# Minibinder design against an HNH Cas9-type domain-containing protein

The target is an HNH Cas9-type domain-containing protein from Gammaproteobacteria, possibly a single domain of it.

Target sequence: MAKDTPSMAKNKIKRCLWAIYDQHPKKSEVDSLWTYFESKCAYCGVEIERSSRTGHVDHLIPSAEGGSNSIHNHVLACARCNGDEKREEDWLTFLSKKSGKSSIFEQRRSNIEEWLSLMPPNGTNTALKSEVEKVVDKALKDFDSAVAQVRSLINVNDRG

Starting binder sequence: MKLSEEELYRKARRAVVIVYMAAYNNGENLSPAEIFRRGLREVDPKFENVPPFAVVSDPADDRSFAAAWRAVRRGEAA

Predicted starting complex, target first:
Amino acid sequence: MAKDTPSMAKNKIKRCLWAIYDQHPKKSEVDSLWTYFESKCAYCGVEIERSSRTGHVDHLIPSAEGGSNSIHNHVLACARCNGDEKREEDWLTFLSKKSGKSSIFEQRRSNIEEWLSLMPPNGTNTALKSEVEKVVDKALKDFDSAVAQVRSLINVNDRG
Amino acid sequence: MKLSEEELYRKARRAVVIVYMAAYNNGENLSPAEIFRRGLREVDPKFENVPPFAVVSDPADDRSFAAAWRAVRRGEAA
């Protein structure tokens, strides 16, 4: 049975604050991405029917490598490229494998890089991320202090 | 040389989506018509004075863009 603990509250505070910095894409942003990539896989160019569940809105730079959740760090990818072949491979290396010809590679790279370039500055700024981390840490410390204060008040009242 | 009509359409469509996303990201409250005009201007200076009757309800939507594009192209041909 779940209950309200200080640890659970701190996790929520942490998640809420980080979500201000690094929000997942909204539906309208996903719609714009599908329009931008013309319902085609960014890597291999195959047309994707949106209703088919075979298209994925996939991180260009993986979260494990510091990639943000910004829509501009996502591309439209077919199931084969997304799930079967690329996985954690560098996107530029993968794109080279899928494009076959230098002109096709350059066109697809330019399309992806132009989309990526629309990312607001805070989405890739490691220094800003570090500053946000400091704010999060302070909020968690302040919460710990409040917990200690309430426990102290309760201990005094319980002496009766 | 000159871009084919299809190439011009795709270039204009992409430019409009880019302007739309830039405005969206910055919290700018641009009208659909202004987004459309700015996108077209990036493609070719001849589109700088796109008439206000060019109707765009959603510049990121394919159908809305296509309708507005046809109106502009018909007006330019006349």

All structures and outcomes here are computed rather than measured, and real binding may differ.

## 1. R13D + V17I

Both mutations lie in the binder's first helix, where R13 hydrogen-bonds to the backbone of target T35 and V17 rests against target Y36. Predicted binding is much weaker than for the starting design, which remains the running best. The candidate cannot be placed reliably on the target, so its contacts are unknown. Aspartate may be too short and acidic to replace arginine, or isoleucine may crowd the target's ring.

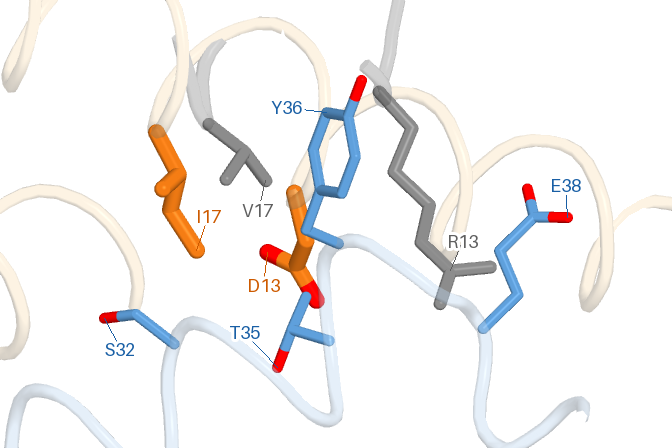
R13D + V17I near target S32, T35, Y36 and E38, with old side chains in gray, new ones in orange and target residues in blue. The close-ups each come from a single predicted structure, whose polar contacts are dashed; the discussion ignores those that don't recur across predictions.

## 2. R13P

Proline alone replaces the binder arginine that bonds to the backbone of target T35. The modelled interface deteriorates sharply, leaving no dependable binding position. Proline cannot donate a hydrogen bond and tends to disrupt helices, so both the contact and its support may suffer.

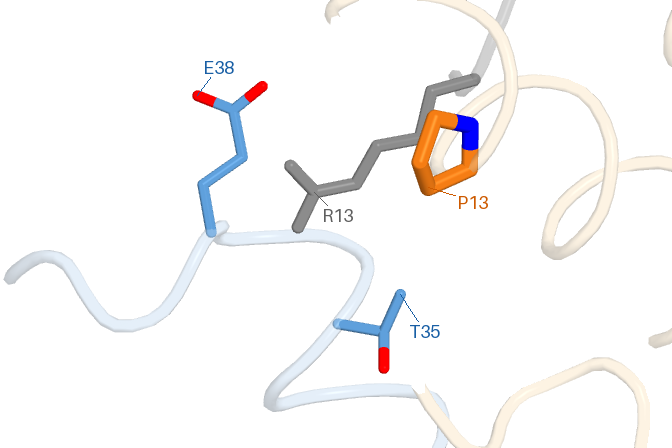
R13P beside target T35 and E38.

## 3. R10M + R13K

Binder R10, also in the first helix, forms a salt bridge with target E38 but lies near the like charge of target K40. It changes together with R13, the partner of target T35. The candidate is expected to be a weaker binder, and its placement is uncertain. Methionine removes a charge, while lysine keeps one but lacks arginine's broad, hydrogen-bonding tip. Their effects cannot be separated here.

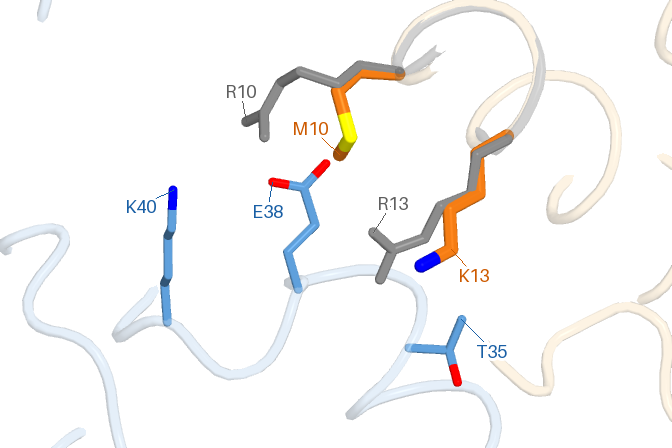
R10M + R13K laid onto the earlier design's pose, with target T35, E38 and K40.

## 4. R10F + D62N

Phenylalanine replaces the binder arginine paired with target E38, and asparagine replaces D62, which sits in the binder's fourth helix and only grazes target T35. Predicted binding is far weaker, with no trustworthy arrangement of the chains. A bulky, nonpolar ring may suit the charged target loop poorly, but neutralizing D62 could also be responsible.

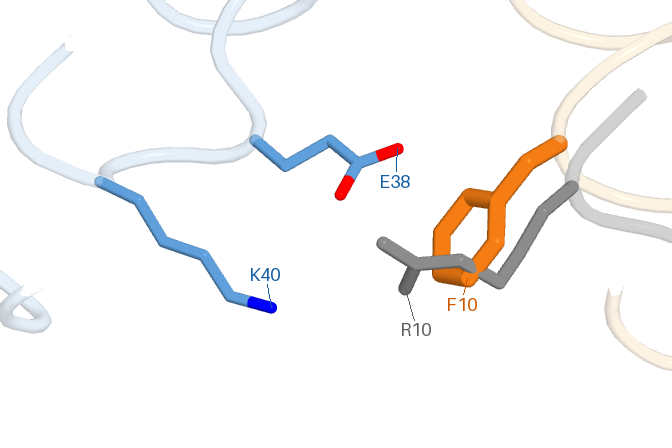
R10F, one mutation of the pair, near target E38 and K40.

## 5. R10Q + D62Y

The same binder positions change, R10 facing target E38 and D62 at the edge of target T35. This pair is expected to hurt, and the binder's position is again unresolved. Glutamine keeps position 10 polar, while tyrosine brings a large ring to position 62. Both candidates at these sites remove the aspartate, so neither shows that the R10 salt bridge is needed.

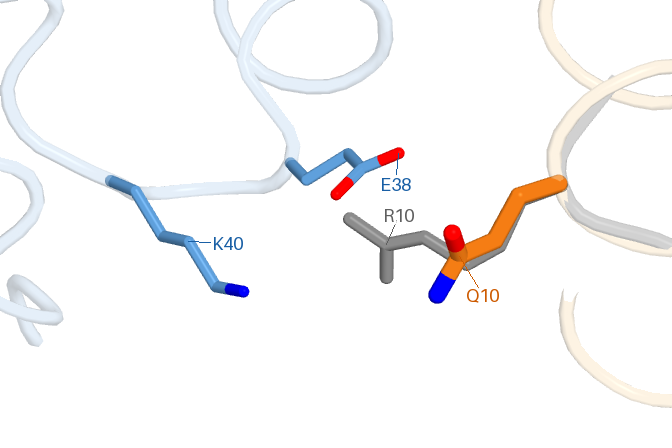
R10Q laid onto the earlier design's pose, beside target E38 and K40.

## 6. Y24H

Binder Y24, further along the first helix, lies against target E29 and hydrogen-bonds to it. With histidine there, the candidate is expected to be a much weaker binder, and no convincing complex emerges. Histidine can donate a hydrogen bond, but it probably falls short of the glutamate that tyrosine reaches.

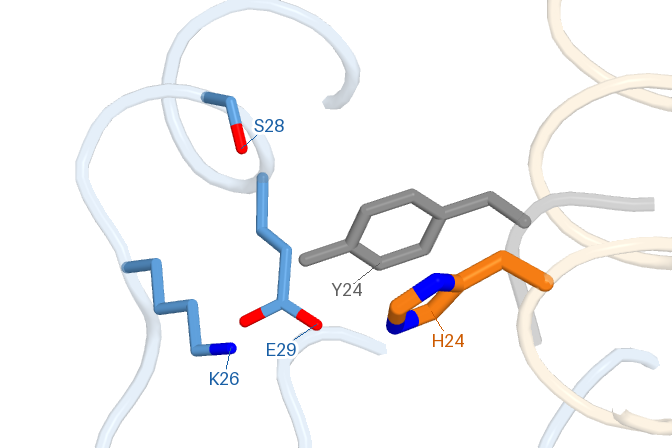
Y24H with target K26, S28 and E29.

## 7. R14T + Y24K

In the first helix, binder R14 lies against target Y36 and N111, hydrogen-bonds to N111 and forms a salt bridge with target E114. It is replaced along with Y24, the partner of target E29. The modelled interface deteriorates greatly, and new contacts cannot be assigned. Lysine could in principle pair with the glutamate, but it lacks tyrosine's flat surface, and threonine has little of arginine's reach. Either loss could matter.

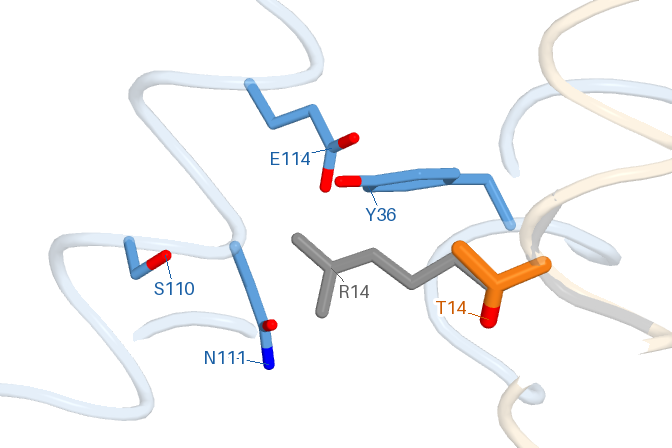
R14T laid onto the earlier design's pose, near target Y36, N111 and E114.

## 8. Y24F

This mutation keeps the binder's ring against target E29 and removes only its hydroxyl. Predicted binding is much weaker, and the docking becomes unreliable. So small a chemical change suggests that the hydroxyl's bond to the glutamate is important. Together with the histidine result, it argues for a donor held at tyrosine's length.

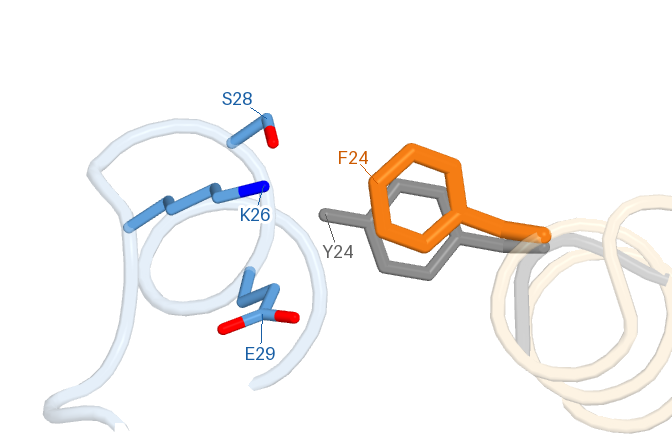
Y24F beside target K26, S28 and E29.

## 9. R10Y + R14I

Two binder arginines change: R10, which pairs with target E38, and R14, which engages target Y36, N111 and E114. The pair is expected to hurt badly, and the model finds no convincing fit. Isoleucine cannot reproduce the polar bonds of R14, which may suffice to explain the result, though tyrosine's share is unknown.

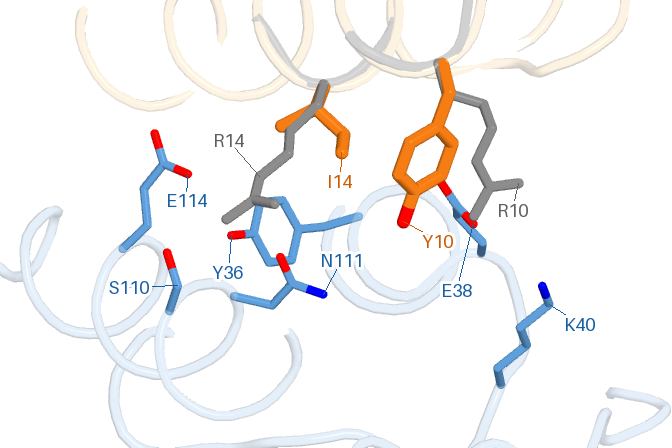
R10Y + R14I laid onto the earlier design's pose, with target Y36, E38, K40, N111 and E114.

## 10. D62E

Binder D62, in marginal contact with target T35, gains one methylene group and keeps its charge. Predicted binding is weaker, with the binder's placement in doubt. The slight original contact does not explain this. Aspartate may instead help shape the start of the binder's fourth helix.

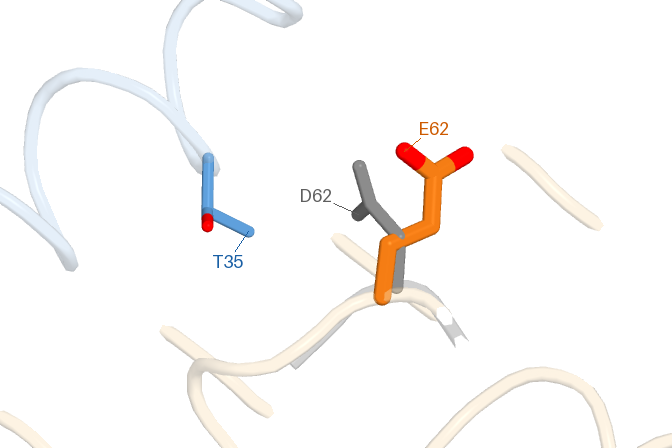
D62E near target T35.

## 11. R14Q + I18S

Binder I18 sits one helical turn from R14 and nestles among target Y36, E114 and L118, while R14 bonds to target N111 and E114. Replacing both gives a candidate expected to bind far more weakly, without a well-defined complex. Glutamine gives up the charge and serine most of the nonpolar surface, so adjoining polar and hydrophobic contacts may fail together.

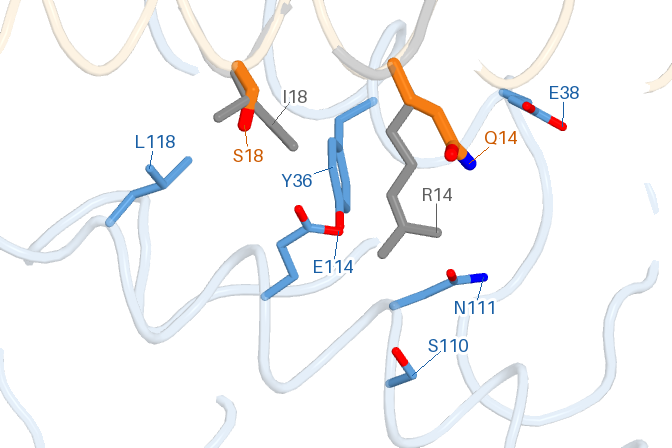
R14Q + I18S laid onto the earlier design's pose, near target Y36, N111, E114 and L118.

## 12. R14T

Threonine now replaces binder R14, the partner of target Y36, N111 and E114, with no accompanying mutation. The modelled interface deteriorates severely and has no reliable geometry. This substitution is therefore damaging even with binder Y24 intact. A short, neutral side chain probably cannot both cover the target's tyrosine and reach the polar groups beyond it.

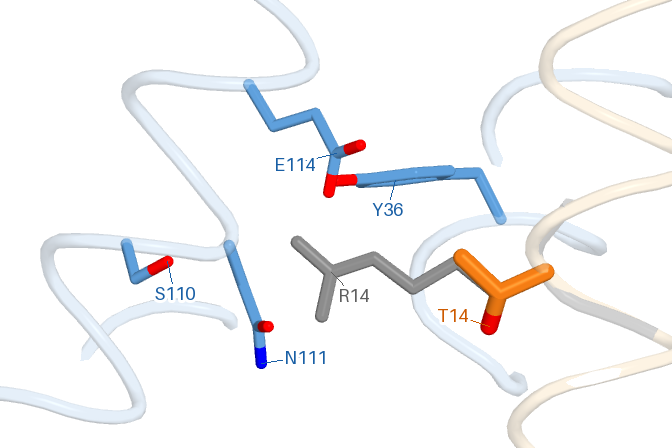
R14T alone, laid onto the earlier design's pose with target Y36, N111 and E114.

## 13. Y20F + N25Q

In the first helix, binder Y20 brushes target S32. Binder N25 hydrogen-bonds to target H72 and the backbone of L118, and rests against target P120. The candidate is expected to be a much weaker binder, and its contacts cannot be read with confidence. Glutamine's extra length may push the amide out of register with its partners, although the loss of the Y20 hydroxyl could contribute.

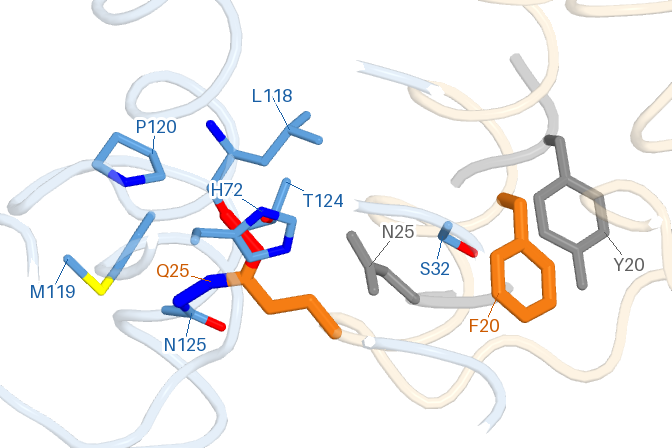
Y20F + N25Q among target S32, H72, L118 and P120.

## 14. I18E + D62T

Glutamate replaces the binder isoleucine lodged against target Y36, E114 and L118, and threonine replaces the aspartate skimming target T35. Predicted binding is far weaker, and the chains find no settled arrangement. An acid at position 18 would face a partly hydrophobic patch and the like charge of target E114. Position 62 is sensitive on its own, however, so the cause stays uncertain.

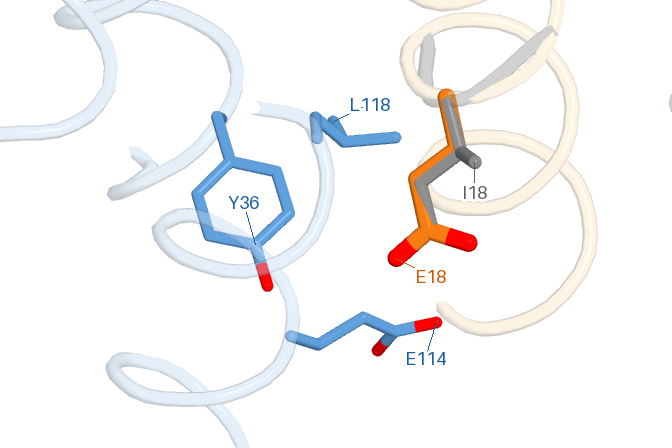
I18E laid onto the earlier design's pose, with target Y36, E114 and L118.

## 15. R14W + I18V

Binder R14 and I18 both contact target Y36 and E114, with R14 also bonding to target N111 and I18 reaching target L118. These mutations are expected to hurt considerably, and no credible docking results. Tryptophan offers surface but cannot form a salt bridge, while valine may leave a gap in the packing. Neither effect is isolated.

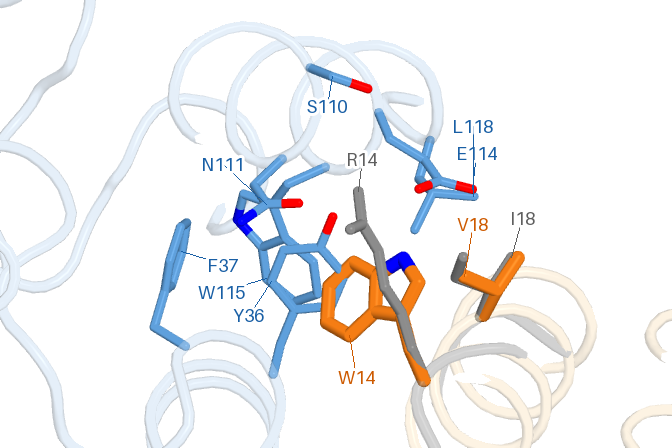
R14W + I18V laid onto the earlier design's pose, near target Y36, N111, E114 and L118.

## 16. Y9R + A60N

Binder Y9, in the first helix, has no consistent contact with the target. Binder A60, in a loop, hydrogen-bonds to target T35 through its own backbone. Predicted binding is stronger, and this candidate replaces the starting design as the running best, carrying both mutations forward.

Binder N60 hydrogen-bonds to target S32 and T35 and sits against S32, while R9 still makes no lasting contact. Elsewhere, binder R14 gains a salt bridge with target E38. An amide suits the target's serine and threonine, making N60 the likelier contributor, but an indirect effect of R9 cannot be excluded.

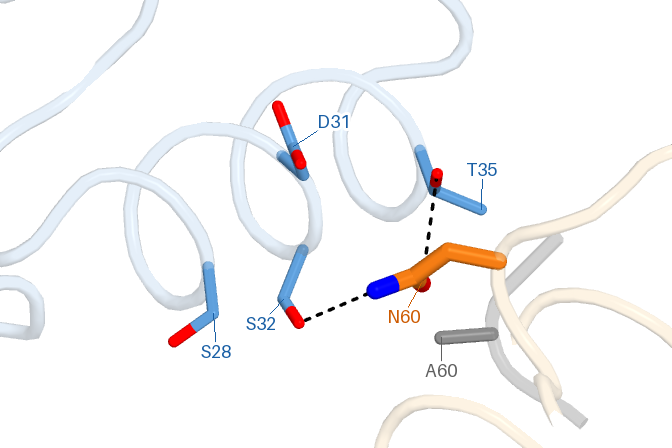
A60N beside target S28, D31, S32 and T35.

## 17. R13K + Y20W

In the running best, binder R13 rests against target T35 and Y20 lightly touches target S32. The modelled interface deteriorates with this pair, so it is not kept. Binder K13 still meets T35, and W20 only skims target S28 and S32. The losses appear elsewhere: binder R10 loses its salt bridge with target E38, and binder Y24 its hydrogen bond to target E29. Either mutation may shift the helix enough to disturb these bonds.

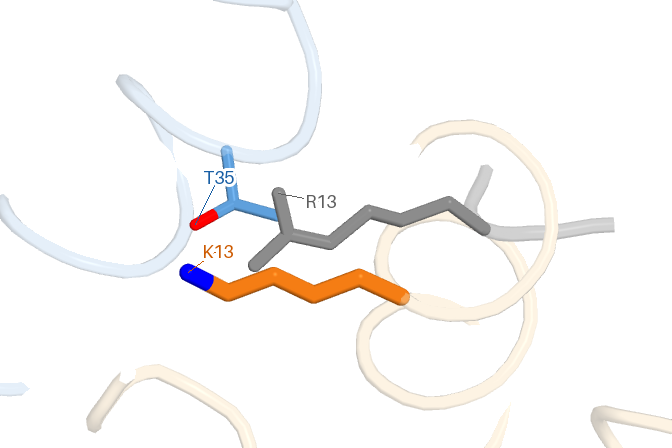
R13K, one mutation of the pair, against target T35.

## 18. Y24E

Glutamate replaces the binder tyrosine that lies against and bonds to target E29. The candidate is expected to bind much more weakly than the running best, and its position on the target is unclear. As with the other replacements here, the hydroxyl-bearing ring is gone, and facing acids probably add repulsion.

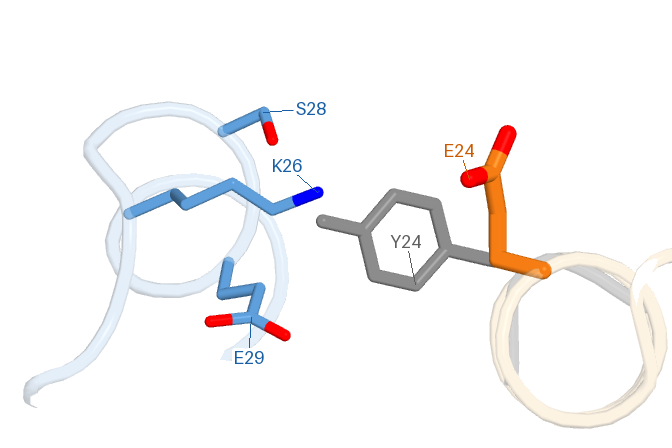
Y24E near target K26, S28 and E29.

## 19. R10G

Glycine removes the side chain of binder R10, which touches and forms a salt bridge with target E38 while lying close to target K40. The modelled interface improves, and the candidate becomes the running best.

Binder G10 makes only faint contact with E38. Binder I18 now also reaches target W115, while N25 loses contact with target P120. Removing the arginine may relieve repulsion from K40 and let the helix settle, with binder R14 still pairing with E38. Earlier replacements of R10 were larger, came with other mutations and preceded that R14 pairing, so they do not contradict this reading.

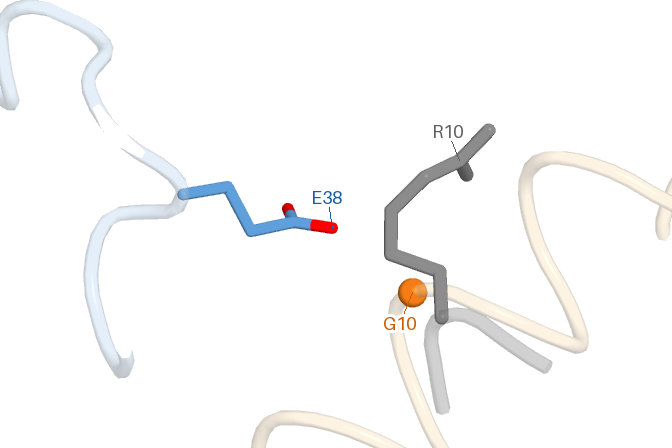
R10G beside target E38.

## What the target wants from a binder

The best design overall carries Y9R + R10G + A60N. Its predicted binding is much stronger than that of the starting design, and its interface is modelled with confidence.

Final binder sequence: MKLSEEELRGKARRAVVIVYMAAYNNGENLSPAEIFRRGLREVDPKFENVPPFAVVSDPNDDRSFAAAWRAVRRGEAA

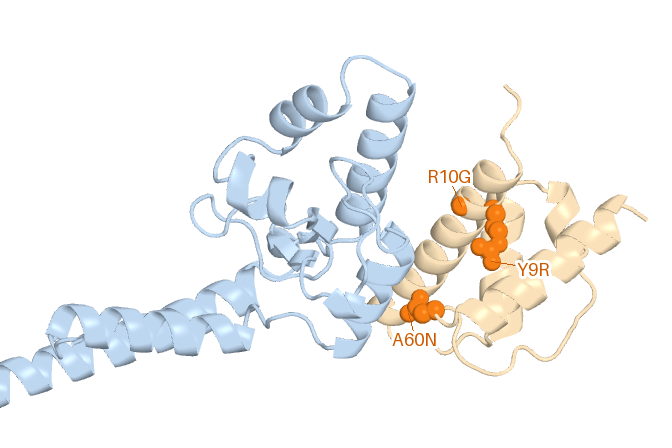
The final complex, with the target in pale blue, the binder in pale orange and side chains that differ from the start as orange spheres.

The predictions favor a first helix with a nonpolar center and well-placed polar groups on either side. Binder V17 covers target T35 and Y36, I18 fits against target Y36, E114, W115 and L118, and M21 meets target S32, H72 and W115. Support for keeping these hydrophobic residues is mainly structural, since V17 and I18 change only in pairs and M21 is untested.

Among the polar positions, single mutations argue most clearly for arginine at 14, which in the final model bonds to target E38 and N111, and tyrosine at 24, which bonds to target E29. The models also favor keeping binder R13 against target T35 and N25 against target H72 and the L118 backbone. Asparagine at loop position 60 adds a bond to target S32, though its benefit is not separated from that of Y9R. Glycine is preferred to arginine at position 10 in this setting, showing that a salt bridge near a like charge can be dispensable.

The predictions disfavor proline at binder position 13, a short neutral residue at 14 and every tested substitute for Y24, even phenylalanine. Polar or acidic residues at 18 look risky, and D62 is best left alone despite its slight contact.